The starting design was a 125-residue nanobody set against a response regulatory domain-containing protein from Niabella. It leaned on two helices and the neighbouring loops, mostly through CDR3, with help from CDR2. Every verdict on binding here came from a prediction, and the structures too were computed rather than measured.

Target sequence: MKKDVLIIEDDNDTGYLVAYVLKGAHYEVRRGASASDLEFELSAKLPDVILLDIMLPDGNGIDLCRKIKKSKLTSHIPVIIMSAHQSGNLEAARADGFINKTFRIMEVIASVKRVC

Starting nanobody: DVQLVESGGGSVQAGGSLRLSCAASGKTLRDLTFGWFRQAPGKEREGVAAGRFSRDRIYYADSVKGRFTVSLDNAENTVYLQMNSLKPEDTALYYCAANDDDFYGYLNPKGYDYWGQGTQVTVSS

A model of the two together, with the target as the first chain:
């Protein structure tokens, strides 16, 4: 059975690339671009892993990660934070991993495998 | 505690319409996470439409989008499910549910603590 990865990334080129790489590694992939899309996709179906950009048009990925981790149905889902800069307190958000979008995006498969 | 009572179920021909009601007492529905769920014989309970009116956020299952609409009568503390273009596969026992706290996964029945007793909807071909 394929693992389902939910990507929340507002930059279409980055979201497409990450999705392309993960699909090539035989993951099921869903994409959203906002905090609202995250809420919608989690209401539709719980994924096996969330890749979450810090900078979103309607929210901050660090705060969203905290909500995921304290919410009763989603607290067990691994969250990998994506950022162009190392920022925020990843330990306070309880993220399970981190990808630097600027020069390490190709590590996405390894990061997903490590938390799944 | 909140008490939930569904009504409005019945039998209807395919293509018809029904309107379900969920009257609440004890707490204001607008301030709760709420959902409509259904269970057909031999199947798992599934989300139909759910969200929070206080945040103007209602999500619909793909199988009912465009056909079902949720609304709130705040004065009567009652949520409605307007079901149009009904199909035989909509036949099920319909429940309303609520939860005090916000959470992710509004269409997942496991997120809800308060449940009504259900109202039967039967759609014949």
């Amino acid at each position: 059975m394929k693992k389902d990865v939910l990507i929340i990334e507002d930059d279409n080129d980055t979201g497409y690339l990450v999705a392309y790489v993960l699909k090539g590694a035989h993951y099921e992939v869903r994409r959203g671009a906002s905090a609202s899309d995250l809420e919608f996709e989690l209401s539709a179906k719980l994924p096996d892993v969330i890749l979450l950009d810090i900078m979103l048009p309607d929210g901050n990925g660090i705060d969203l990660c905290r909500k995921i981790k304290k919410s009763k149905l989603t607290s067990h889902i691994p969250v990998i934070i994506m950022s162009a800069h190392q920022s925020g307190n990843l330990e306070a958000a309880r993220a399970d991993g981190f990808i630097n979008k600027t020069f390490r995006i190709m590590e996405v498969i390894a990061s997903v495998k490590r938390v799944c | 505690d909140v008490q939930l009572v569904e009504s409005g179920g019945g039998s209807v021909q395919a293509g018809g319409s029904l309107r379900l009601s969920c009257a609440a007492s004890g707490k204001t529905l607008r301030d709760l996470t709420f959902g409509w769920f259904r269970q057909a014989p031999g199947k798992e309970r599934e989300g139909v439409a759910a969200g929070r009116f206080s945040r103007d956020r209602i999500y619909y299952a793909d199988s009912v989008k465009g056909r079902f609409t949720v609304s709130l009568d705040n004065a009567e503390n009652t949520v409605y499910l307007q079901m149009n273009s009904l199909k035989p596969e909509d036949t099920a026992l319909y429940y309303c549910a609520a939860n005090d706290d916000d959470f992710y996964g509004y269409l997942n029945p496991k997120g809800y603590d308060y449940w009504g007793q259900g109202t039967q909807v039967t759609v014949s071909s």

Residues are numbered sequentially along each chain, not by an antibody scheme. The binder's Y104 lay in a largely hydrophobic patch formed by the target's L38, E39, L42, K67 and I68. Around it, binder R57, D102 and D113 made salt bridges to target E39, K67 and K72, respectively. Binder Y59 hydrogen-bonded to target E39, while binder F103 and N108 rested on target L73. Each candidate was made from the best design so far, called the reference, and compared with it.

The first candidate combined D102W, F103E and G111P, and the predicted call was worse. Tryptophan removed the charge that had paired with target K67, and glutamate put an acid where a ring had covered target L73. Proline constrained a stretch of backbone that had hydrogen-bonded to target K72. Any of these could have hurt, and no reliable pose emerged to tell them apart.

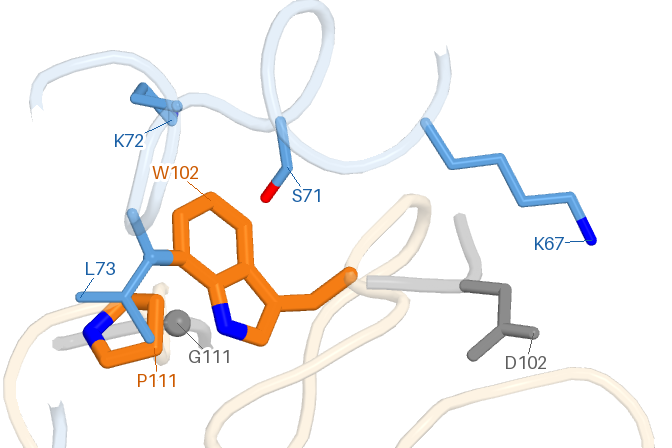
D102W and G111P near target K67, S71, K72 and L73, with old side chains in gray, new ones in orange and target residues in blue. Throughout, dashed lines are the polar contacts of just the one model drawn; the text goes by what most predictions agree on, which may be fewer bonds.

For the Y104F, G111Y and Y112E variant, predicted affinity fell relative to the reference. Position 104 lost only a hydroxyl, but the glycine beside target K72 gained a large ring, and Y112, which had just grazed that lysine, became an acid. The modelled complex was too uncertain to show what the new side chains did.

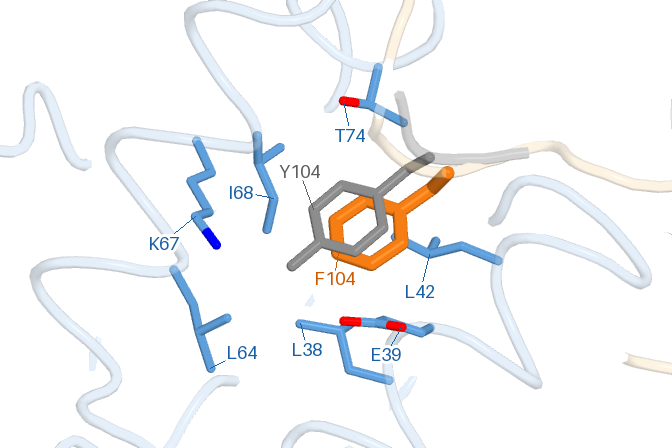
Y104F among target L38, E39, L42, L64, K67 and I68.

When F103N, Y104E and N108I were made, recognition of the target was predicted to deteriorate. Two aromatic rings that had lain on hydrophobic surfaces gave way to polar groups, while the asparagine by target L73 became a branched hydrocarbon. There was no dependable pose, though placing an acid near target L42 and I68 was a plausible cost.

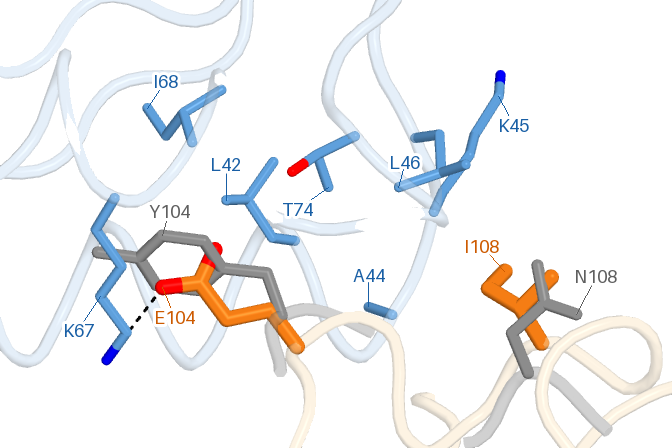
Y104E and N108I with target L42, L46, K67 and I68.

Incorporating F103I and G111A left computed affinity about the same, so the starting design remained the reference. I103 left target L73 and only brushed K67 and S71, while A111 took up contact with L73 in place of the glycine's backbone bond to K72. Elsewhere, binder D102 settled against target K67 and binder Y59 lost touch with target F40. The gains and losses may have cancelled.

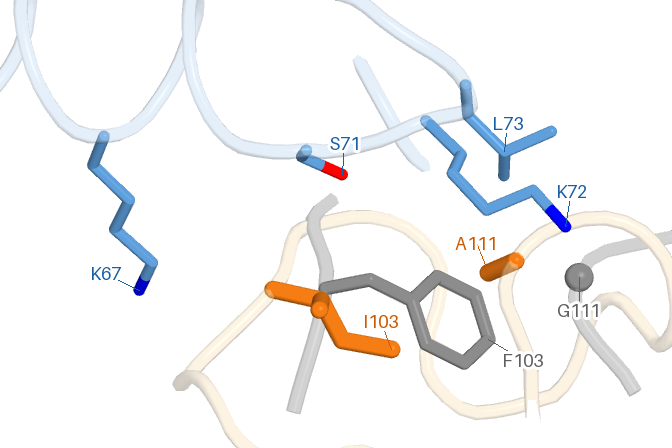
F103I and G111A beside target K67, S71, K72 and L73.

With F103I and Y104L, the modelled association improved greatly, and this candidate became the reference. L104 sat against target L42, K67 and I68, without the tyrosine's contacts to L38 and E39. The backbone just after it gained hydrogen bonds, from G105 and Y106 to target E39 and from L107 to target S43. The losses included binder R57's salt bridge and G111's backbone bond.

The smaller leucine may have let the loop lie closer to the helix. I103 again made only glancing contact and had brought no net gain alongside G111A, which pointed toward Y104L, although neither swap was tested alone.

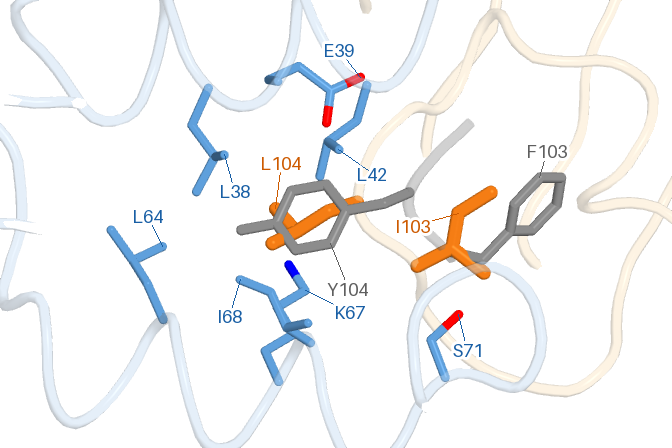
Y104L and F103I with target L38, E39, L42, K67, I68 and S71.

Next came I58T, Y59V and Y106L, and the predicted call was better, so all three were carried forward. Position 58 had no stable contact before or after, and V59 only skimmed target E39, where the tyrosine had rested. L106 kept the backbone bonds to target E39 and S43 and also pressed against E39, while binder R57 regained its salt bridge to that glutamate. Trimming two bulky rings may have eased crowding there.

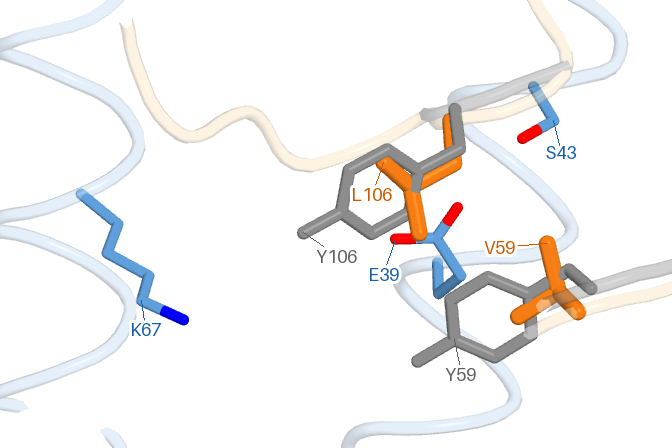
Y106L and Y59V around target E39, S43 and K67.

For the I103L, L104G and L107G variant, expected affinity fell sharply, and no trustworthy pose was found. Glycine at 104 removed the side chain that had nestled among target L42, L64, K67 and I68. L107 had bonded to target S43 through its backbone, which glycine could also do, but the added glycines probably made the loop harder to hold in shape.

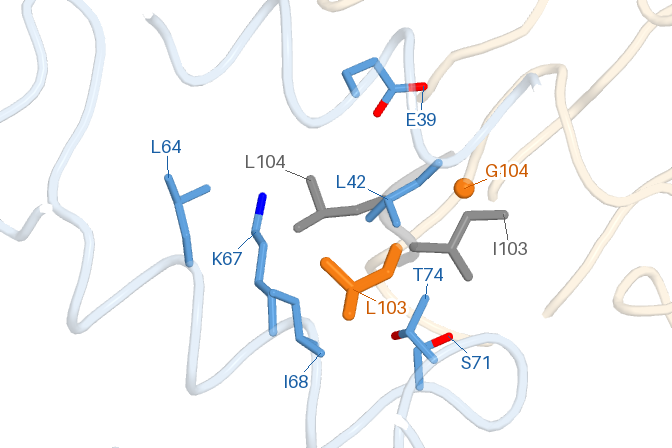
L104G and I103L laid onto the earlier design's pose, near target L42, L64, K67, I68 and S71.

Once V59Y, L106Y and G111A were made, predicted recognition deteriorated badly. Both restored tyrosines leaned on target E39, and position 106 kept its backbone bonds, but binder R57's salt bridge to E39 disappeared again. A111 made firmer contact with target L73. The result fitted the idea that, in this loop arrangement, the rings competed with the arginine for room, though a cost from the alanine could not be excluded.

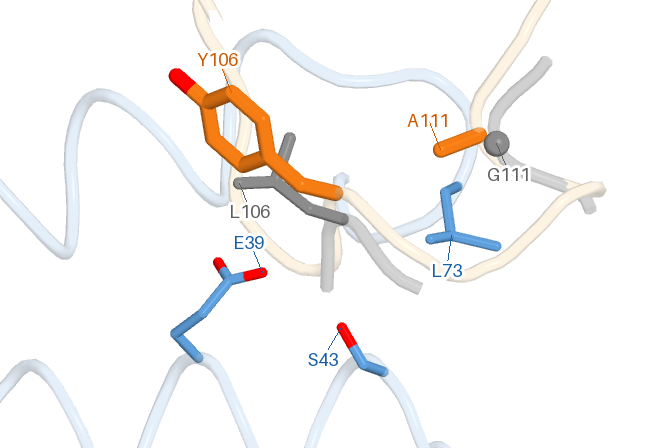
L106Y and G111A with target E39, S43 and L73.

Incorporating L104F and G105L reduced predicted affinity. F104 reached target L38 and E39 much as the original tyrosine had, and L105 traded the glycine's backbone bond to E39 for contact with target S43 and L73. Next door, binder L106 lost its hold on both E39 and S43. New contacts from binder D101 to target K70 and binder K110 to target L73 apparently could not make up for the lost backbone bonds.

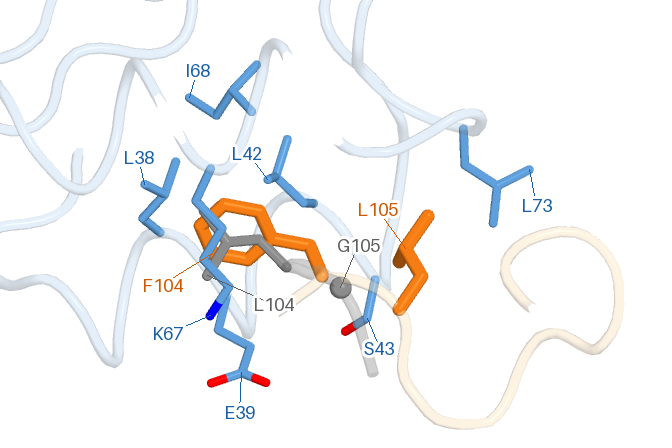
L104F and G105L among target L38, E39, L42, S43, K67, I68 and L73.

With R57K and L104D, the modelled association became far weaker, and the binder could not be placed with confidence. Lysine kept the positive charge that had paired with target E39, though with different reach and geometry. Aspartate was the more drastic change and the likelier culprit, since burying a carboxylate among target L42, L64 and I68 would mean stripping away its water.

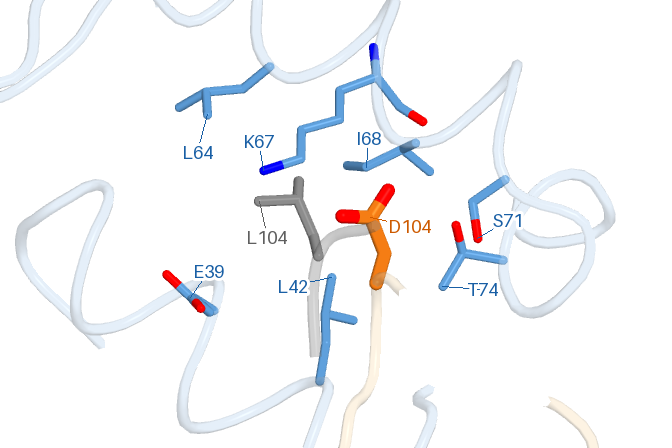
L104D facing target L42, L64, K67 and I68.

For I103L, L104I and L106F, the predicted call was far worse. L103 stayed peripheral, and F106 kept the same contacts with target E39 and S43. I104 held on to target L42 and K67 and picked up L38, but lost L64 and I68. Isoleucine branches closer to the backbone and may have fitted less well, yet these modest shifts did not clearly explain so large a drop.

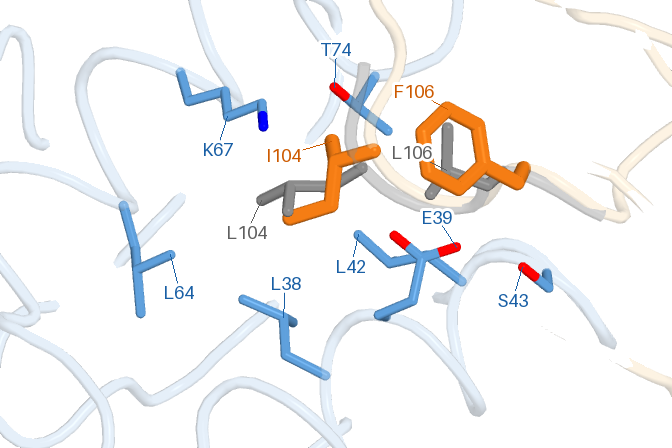
L104I and L106F with target L38, E39, L42, S43, L64 and K67.

For the G105D, L106I and N108Y variant, computed affinity fell steeply, leaving no credible pose. In the reference, G105 and L106 bonded to target E39 through the backbone, while N108 hydrogen-bonded to the backbone of target L42 and lay against S43 and L73. An aspartate might have been repelled by E39, and a tyrosine was probably too large for the asparagine's niche.

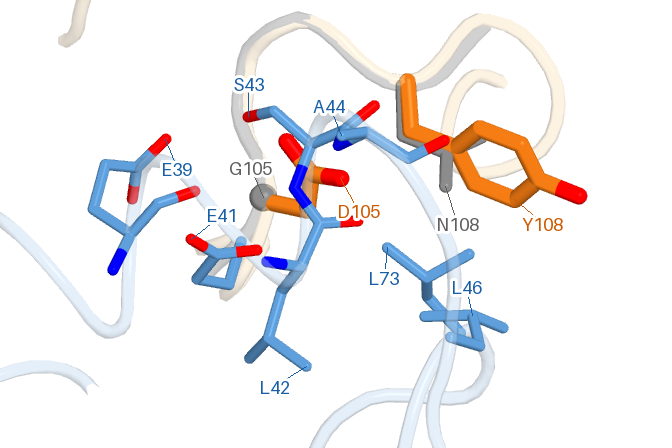
N108Y and G105D laid onto the earlier design's pose, near target E39, L42, S43, L46 and L73.

When L107Y and N108K were introduced, recognition was predicted to deteriorate severely. The old residues had secured the loop to target S43 and L42, and a long, charged lysine seemed a poor substitute for a short amide bonded to the target's backbone. With the pose unresolved, the tyrosine's share stayed unknown.

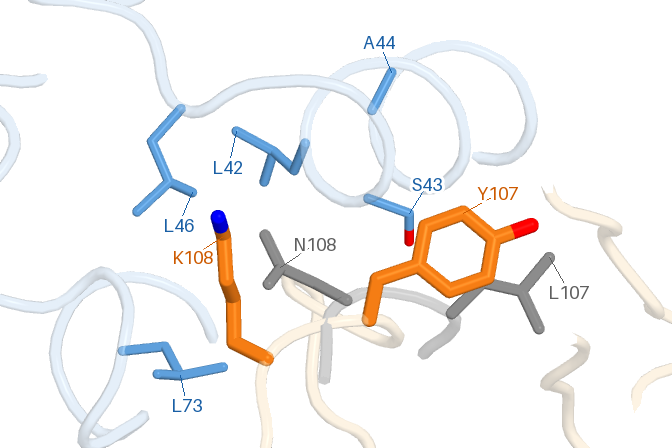
N108K and L107Y beside target L42, S43, A44, L46 and L73.

Incorporating N99S and D100E boosted predicted affinity, and the pair entered the reference. Neither old residue had steady contact with the target at that stage. Afterwards, S99 just grazed target K72 and E100 still made no lasting contact. Their neighbour D101, however, gained a hydrogen bond to the backbone of K72, suggesting an indirect effect on loop shape.

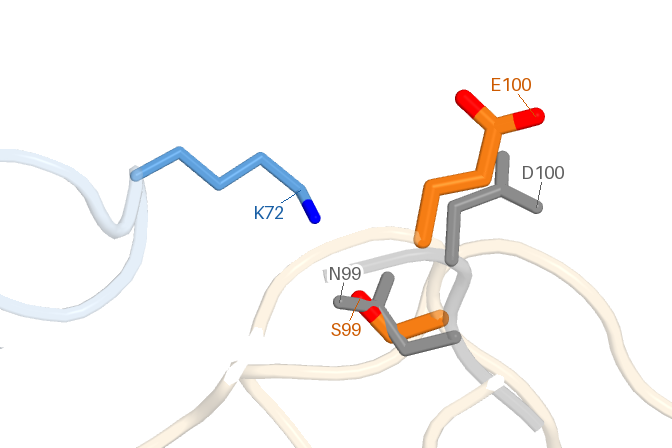
N99S and D100E near target K72.

With G105K and N108R, the modelled association deteriorated greatly, and no reliable arrangement emerged. Long cationic side chains replaced the compact residues that had bonded to target E39 and L42. Lysine might have looked a natural partner for E39, but candidates with either charge at 105 fared badly, hinting that space mattered more. Both also changed N108, so the effects could not be separated.

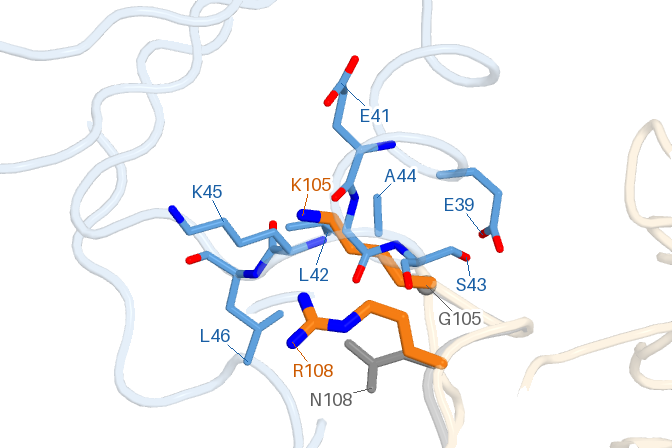
N108R and G105K laid onto the earlier design's pose, near target E39, E41, L42, S43 and K45.

For D101Q and G111W, the predicted call was far worse. D101 had rested on target S71 and held K72 by both a salt bridge and a hydrogen bond to its backbone. Neutral glutamine could not keep the salt bridge, and tryptophan added great bulk beside target L73. Either was a plausible cause, but the pose was too uncertain to say.

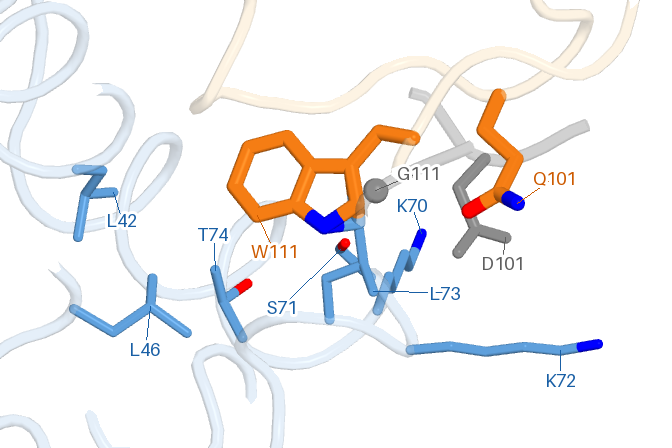
G111W and D101Q with target K70, S71, K72 and L73.

The best design overall was therefore the one carrying I58T, Y59V, N99S, D100E, F103I, Y104L and Y106L. It was predicted to bind far better than the start, with a confidently modelled interface.

Final nanobody: DVQLVESGGGSVQAGGSLRLSCAASGKTLRDLTFGWFRQAPGKEREGVAAGRFSRDRTVYADSVKGRFTVSLDNAENTVYLQMNSLKPEDTALYYCAASEDDILGLLNPKGYDYWGQGTQVTVSS

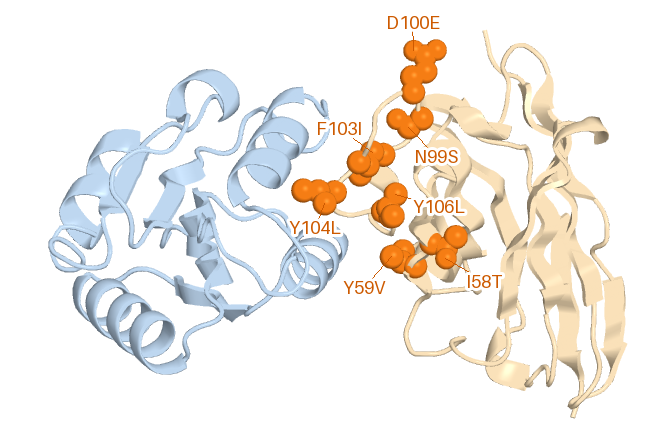
The whole final complex, with the target in pale blue, the binder in pale orange and the side chains that differ from the start as orange spheres.

Against this target, the predictions favored a compact hydrophobic anchor followed by a close-fitting loop. The anchor was leucine at binder position 104, which ended up against target L38, L64, K67 and I68. The backbone of binder G105, L106 and L107 then hydrogen-bonded to target E39 and S43, and the small amide of N108 reached the backbone of target L42. Matching charges lined the rim, with binder R57 facing target E39, D102 facing K67, and D101 and D113 facing K72. Near E39, valine at binder 59 and leucine at 106 were together preferred to tyrosines.

The predictions disfavored candidates that put an acid, a glycine, a ring or even isoleucine at 104, enlarged G105, replaced N108, added a large residue at 111 or removed the acids at 101 and 102. Because the swaps came in groups, each of these is a lead about a position more than a rule.